# Side-Chain Requirements of a Minibinder Against a Bacterial RidA Protein

An arginine stood out on the target surface, a positive charge on a helix that also carried glutamine, alanine and acidic glutamates. The target was a bacterial RidA family protein, and the binder a helical minibinder of 72 residues. Nothing was assayed, so all structures and effects on binding were model predictions.

Target sequence: MPFQKFHTTQVTAGAGSYSQALLAGRTLYLSGQTGEGLDGAPPARGDAAAQARQACENIRQLLAEAGGDLSHVVKLTNYITDRAYRKPVYAVIAEYFGPHAPASTGVIVDGLASEDFLVEIDATACIPEAGEENED

Starting binder sequence: MTQKERDEIEYKELIALAKELIEAGESQSAIIATLLKQMTSPSEEMAKLQRRVIRKMFRLYREHQARKAAQQ

Folding the sequences together gives this model.
Amino acid sequence: MPFQKFHTTQVTAGAGSYSQALLAGRTLYLSGQTGEGLDGAPPARGDAAAQARQACENIRQLLAEAGGDLSHVVKLTNYITDRAYRKPVYAVIAEYFGPHAPASTGVIVDGLASEDFLVEIDATACIPEAGEENED
Amino acid sequence: MTQKERDEIEYKELIALAKELIEAGESQSAIIATLLKQMTSPSEEMAKLQRRVIRKMFRLYREHQARKAAQQ
Repeated sequence: MPFQKFHTTQVTAGAGSYSQALLAGRTLYLSGQTGEGLDGAPPARGDAAAQARQACENIRQLLAEAGGDLSHVVKLTNYITDRAYRKPVYAVIAEYFGPHAPASTGVIVDGLASEDFLVEIDATACIPEAGEENED
Repeated sequence: MTQKERDEIEYKELIALAKELIEAGESQSAIIATLLKQMTSPSEEMAKLQRRVIRKMFRLYREHQARKAAQQ
């Protein structure tokens, strides 16, 4: 069963590759999104809120590429490297997801893939079937 | 002017932008990124507009690619 993949990245020699998102049936699985832009722009150093904003924008872009939007996210898992970052990070998450209220898990972790990453947001979405007719 | 009329004007403007970006040779990802910058409200109305715009952009992109392939 072929899966539609989005932003498949070839990791340098000897490492595996991964996709930023993968659509299996109607379920969109996203790789955890950090403050690094999908275009590779580095995270805002020391700014957990700015990193959360970039992560949410990455999620919004990946959803749009799969034909969905933020209202289709059903689960968030939020990894934050310091308890002090929770308030500013969740303010950003509420801005993007508050109207949709997905299921959510939040944890404090000792670290992420790089010391520059302060937040990582893992989303799973259900992309609804299009209607029978599409307008122009 | 009603809200529906404003939404239809915005839709047509976004589709015109999508057509320009397609003709310029932009990737689907770059086109989507550009269109999303114009649709920043978290409302359900904006989500519906986004779905309409992106769906139409995909169709236009496929048609453009098919025309290019037929010319080669």

Initially, binder helix 2 laid S29, I32 and L36 along the target helix bearing R60, Q61, A64 and E65, and the following loop reached R60 through M39. From binder helix 3, Q50, R51 and F58 met target G68, D69 and E65, respectively. Each trial was compared with the parent sequence, meaning the best design up to that point.

## Helix 2 and the middle of helix 3

In the first trial, A33R and L36F in the binder, when compared with the parent sequence, produced much looser predicted binding. Both lay in helix 2, where A33 had grazed target Q61, and L36 had rested on target R60, Q61 and A64 while its backbone hydrogen-bonded to R60. The variant could not be placed reliably. Larger side chains may have crowded the meeting helices, although neither replacement was tested alone.

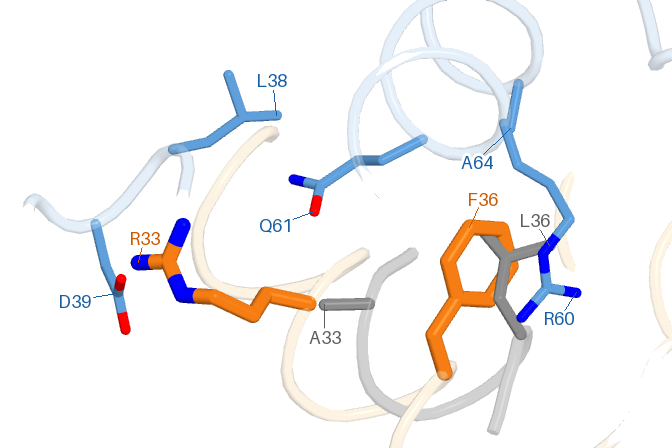
Binder replacements A33R and L36F near target R60, Q61 and A64, with old side chains gray, new ones orange and target residues blue. Here and below, any dashes link polar atoms that lie close in one sampled model; only those that persist from model to model count as bonds in the text.

R51I and R52F, both in helix 3, seemed to diminish predicted affinity. Binder R51 had formed a salt bridge with target D69, whereas isoleucine made no lasting contact, and position 52 made none before or after. A new salt bridge between binder R55 and target E133 apparently did not compensate.

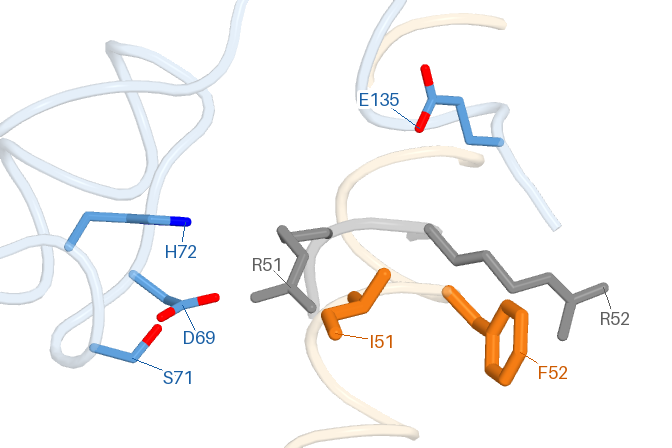
Binder R51I and R52F near target D69, S71, H72 and E135.

Predicted binding after L36Y and R52Y was much weaker, and the model found no dependable arrangement of the complex. Since binder R52 had held no stable contact, suspicion fell on position 36, where a rigid ring might not reproduce the fit of leucine against target R60, Q61 and A64. The parent sequence remained unchanged.

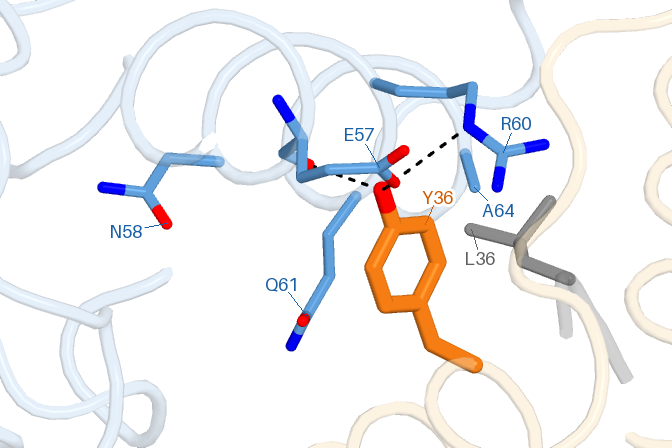
Binder L36Y beside target R60, Q61 and A64.

## The connecting loop and the start of helix 3

S41N and A47M together produced tighter predicted binding than the parent sequence. Binder loop position 41 had no persistent contact in either form. In helix 3, however, A47 had only brushed target D69, while M47 spread across target D69, L70, S71 and H100, plausibly filling space that alanine left empty. Binder P42 also settled on target Y96, although binder L36 left target A64 and binder Q50 lost its hydrogen bond to the target G68 backbone. Both replacements were carried forward.

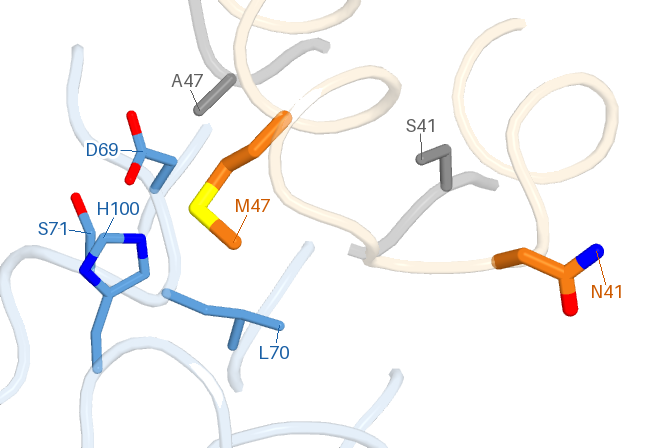
Binder S41N and A47M with target D69, L70, S71 and H100.

M39F and R51I seemed to lower predicted affinity. Binder position 39 kept its backbone hydrogen bond to target R60, and I51 still leaned on target D69 but could not form a salt bridge. Binder A33 and L36 gained contacts with target Q61 and A64, respectively, yet the loss of charge pairing, shared with the earlier R51I variant, probably mattered more.

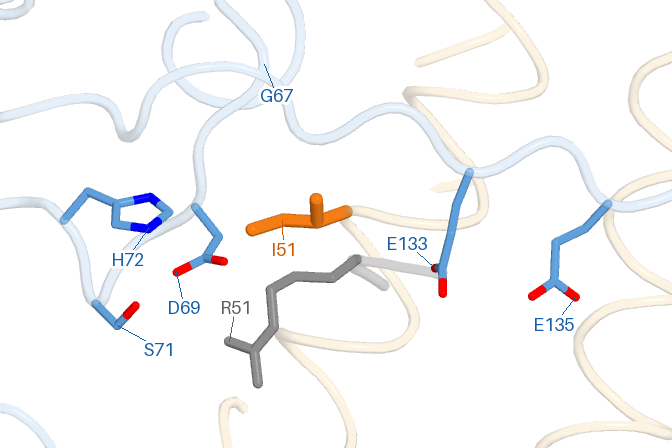
Binder R51I near target D69, S71 and H72.

Binding after M39E and R51Q was predicted to be far weaker. No trustworthy complex emerged, so the fate of the backbone bond from binder position 39 to target R60 was unknown. Neutral glutamine could not have preserved the salt bridge to target D69, but this trial could not apportion the loss between the replacements.

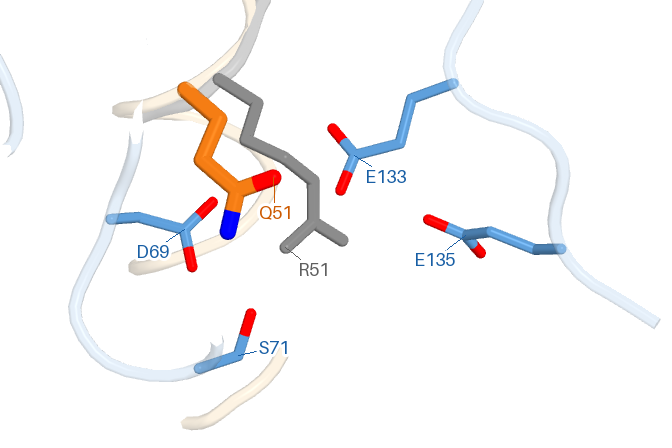
Binder R51Q, laid onto the parent's pose, near target D69, S71, E133 and E135.

## The helical faces along target R60 to D69

L36M and F58Y, when compared with the parent sequence, produced much looser modelled binding, with no reliable docking position. Binder L36 had lain against target R60 and Q61, and binder F58, in helix 3, against target E65. Methionine preserved hydrophobicity but lacked the branched shape of leucine, while tyrosine added a hydroxyl. Either difference might have disturbed the fit.

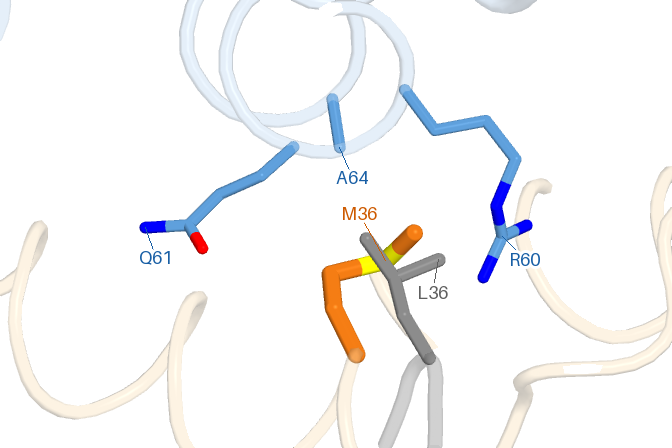
Binder L36M beside target R60, Q61 and A64.

M47A and R51E seemed to diminish predicted affinity sharply. Alanine gave up the methionine's contacts with target D69, L70, S71 and H100, and glutamate lost both the packing and the salt bridge at target D69, which it would be expected to repel. Binder N41 came to touch target Y96, evidently a poor exchange.

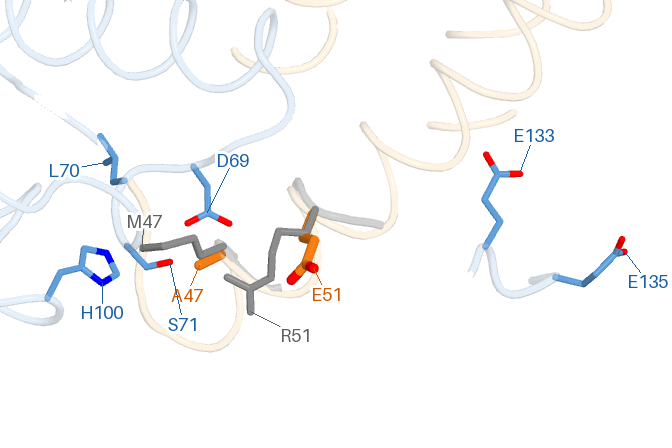
Binder M47A and R51E near target D69, L70, S71 and H100.

Predicted binding after A33D and L36M was much weaker, and the binder's placement was uncertain. Aspartate put a charge where a small methyl group had skimmed target Q61, and methionine again replaced the leucine lying on target R60 and Q61. The recurrence of L36M suggested that hydrophobicity alone was insufficient, although its partners could also have been responsible.

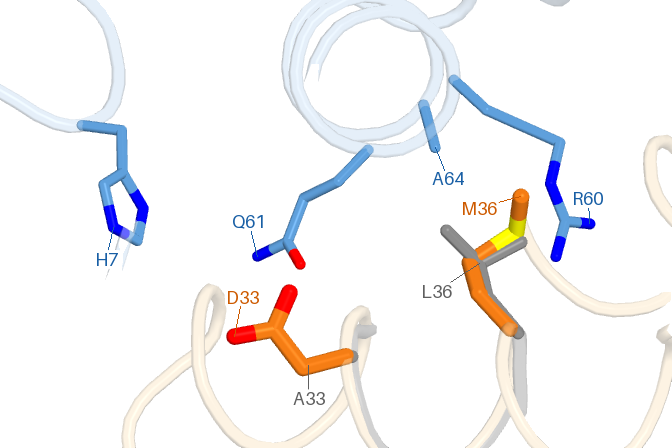
Binder A33D and L36M, laid onto the parent's pose, near target R60, Q61 and A64.

L36H and I54T produced far looser predicted binding than the parent sequence, again without a credible complex. Binder I54, in helix 3, had only just reached target A64, next to the patch under binder L36. Both replacements introduced polar groups, which may have been ill suited to the methyl of A64 and the hydrocarbon stem of R60.

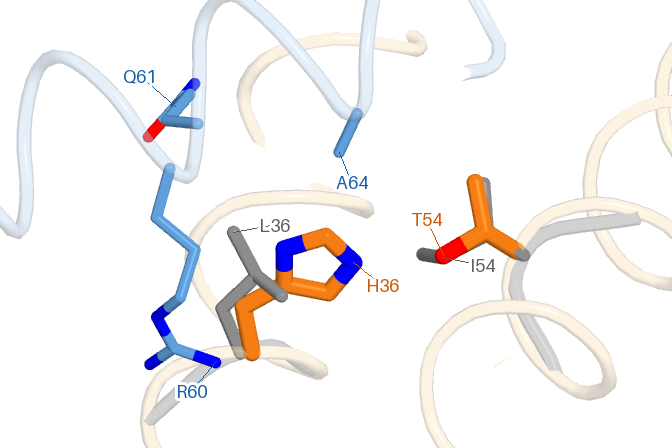
Binder L36H and I54T, laid onto the parent's pose, near target R60, Q61 and A64.

## The loop and helix 2 around target R60, E65 and Y96

Q28R and P42F seemed to enhance predicted affinity. In the binder loop, P42 had touched only target Y96, whereas F42 lay against target R60, L70, E95 and Y96 and hydrogen-bonded through its backbone to target H100. The broad ring appeared to suit this partly hydrophobic recess. Binder position 28, previously unengaged, now grazed target E65, so it may also have contributed.

Elsewhere, binder A33 and R51 gained hydrogen bonds to target Q61 and S71, respectively. Binder E44 took over from M47 against target H100, and binder L36 no longer rested on target Q61. This variant became the parent sequence.

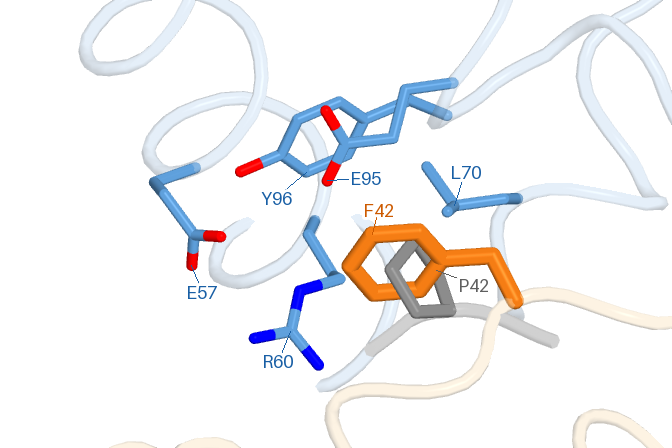
Binder P42F among target R60, L70, E95 and Y96.

Predicted binding after M39E and I54M was stronger. Binder E39 exchanged a backbone hydrogen bond for a salt bridge with target R60, while M54, like isoleucine, scarcely met target A64. Binder R28 also gained a hydrogen bond to the backbone of target E65. The charge pair offered the readiest explanation, and suggested that the earlier loss with M39E had reflected R51Q or the different background. Both replacements were retained.

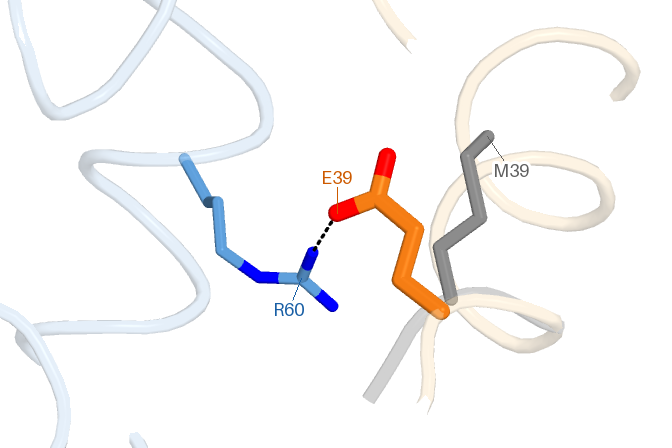
Binder M39E beside target R60.

I32T and F42L, when compared with the parent sequence, produced much looser predicted binding. In binder helix 2, I32 had spanned target Q61, A64 and E65, but threonine reached only E65. Binder L42 kept target R60 and Y96 while losing L70, E95 and the bond to H100. Despite some new packing by helix 3, the salt bridges from binder R28 to target E65 and from binder E39 to target R60 also disappeared. Smaller side chains apparently left both patches underfilled.

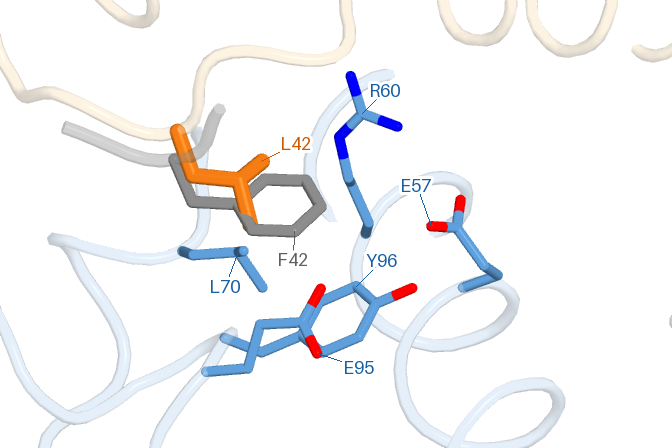
Binder F42L among target R60, L70, E95 and Y96.

I32T and E44R seemed to reduce predicted affinity. Binder T32 retained target Q61 and E65 but again missed A64. Binder R44, in helix 3, stayed against target H100, shifting its hydrogen bond to the target P99 backbone. The links from binder E39 to target R60 and from binder R51 to target S71 were lost. This milder decline hinted that F42L had added to the preceding one.

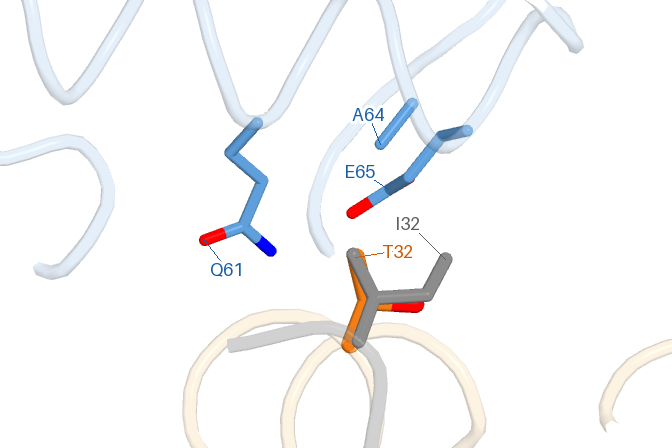
Binder I32T beside target Q61, A64 and E65.

## The centre and margins of the interface

Binding after L36N and F58W was predicted to be much weaker, and no pose could be assigned with confidence. Binder L36 had covered target R60 and A64, while binder F58 by then only skirted target A64 and G67. Asparagine resembled leucine in outline but was polar, and tryptophan added bulk, so either could have upset the packing.

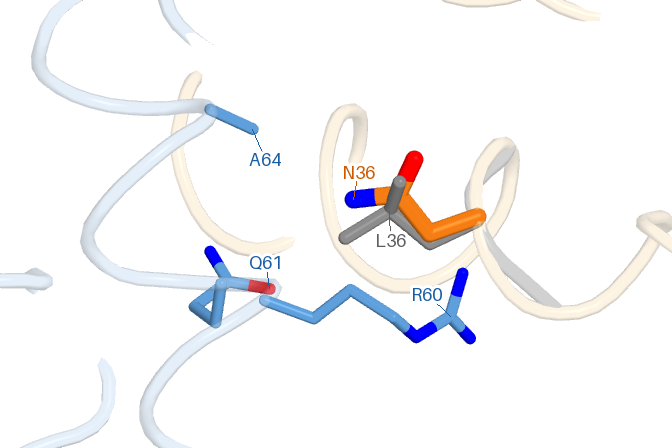
Binder L36N, laid onto the parent's pose, near target R60, Q61 and A64.

S29D and E44K produced predicted binding roughly equivalent to that of the parent sequence, which was kept. Binder D29 preserved the backbone bond to target Q61, but lost the serine's contact with target T8 and its hydrogen bond to target E65, now lying against that like charge. Binder K44 merely brushed target P99 and H100, and binder R28 lost its salt bridge. The contacts did not explain why these changes cost so little.

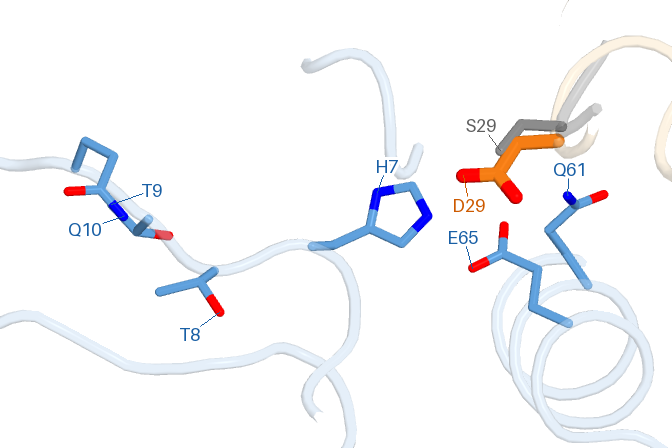
Binder S29D near target T8, Q61 and E65.

Y11P and F42M seemed to diminish predicted affinity. Proline removed the hydrogen bond from binder Y11 to target D136 and may have distorted helix 1. Binder M42 kept the phenylalanine's contacts except that with target E95, but the salt bridges of binder R28 and E39 were lost. A flexible chain may have seated the loop less firmly than a ring, although the proline confounded that reading.

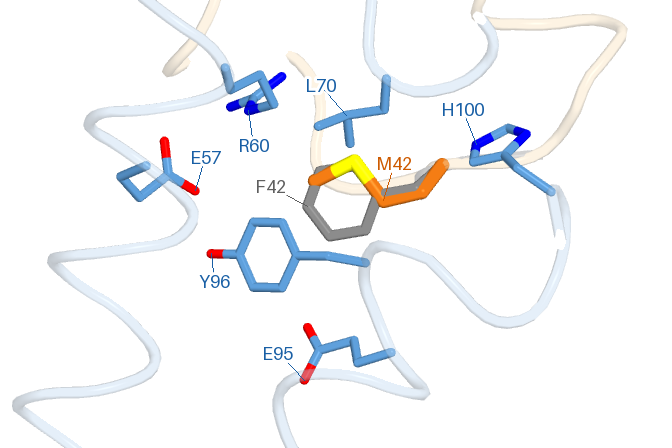
Binder F42M among target R60, L70, E95, Y96 and H100.

## The interface as a whole

The best design carried Q28R, M39E, S41N, P42F, A47M and I54M. It was predicted to bind far better than the starting sequence, through a confidently modelled interface.

Final binder sequence: MTQKERDEIEYKELIALAKELIEAGESRSAIIATLLKQETNFSEEMMKLQRRVMRKMFRLYREHQARKAAQQ

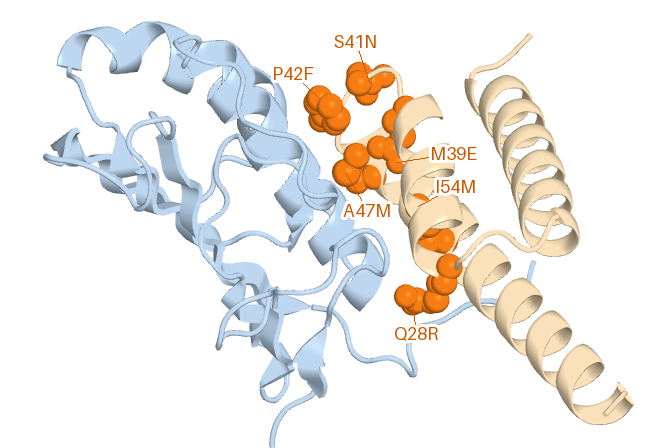
The final complex, with the target pale blue, the binder pale orange and side chains that differ from the start as orange spheres.

Because replacements came in pairs, preferences at single positions remained inferences. Along the target helix from R60 to E65, the predictions favored branched hydrophobic side chains, with isoleucine at binder position 32, leucine at 36 and a small alanine at 33. They also favored phenylalanine at binder position 42, against target R60, L70, E95 and Y96, and a long methionine at 47, over target D69 and L70.

Around this packing, the predictions favored complementary charges: binder R51 for target D69, binder E39 for target R60 and, less decisively, binder R28 for target E65. Binder positions 29 and 44 appeared more tolerant, and the value of the hydrogen bond from binder Y11 was unresolved. The changes to avoid in the binder were a neutral or acidic residue at 51, threonine at 32, bulky charged or acidic residues at 33, smaller side chains at 42 or 47 and, most consistently, any of the tested substitutes for L36.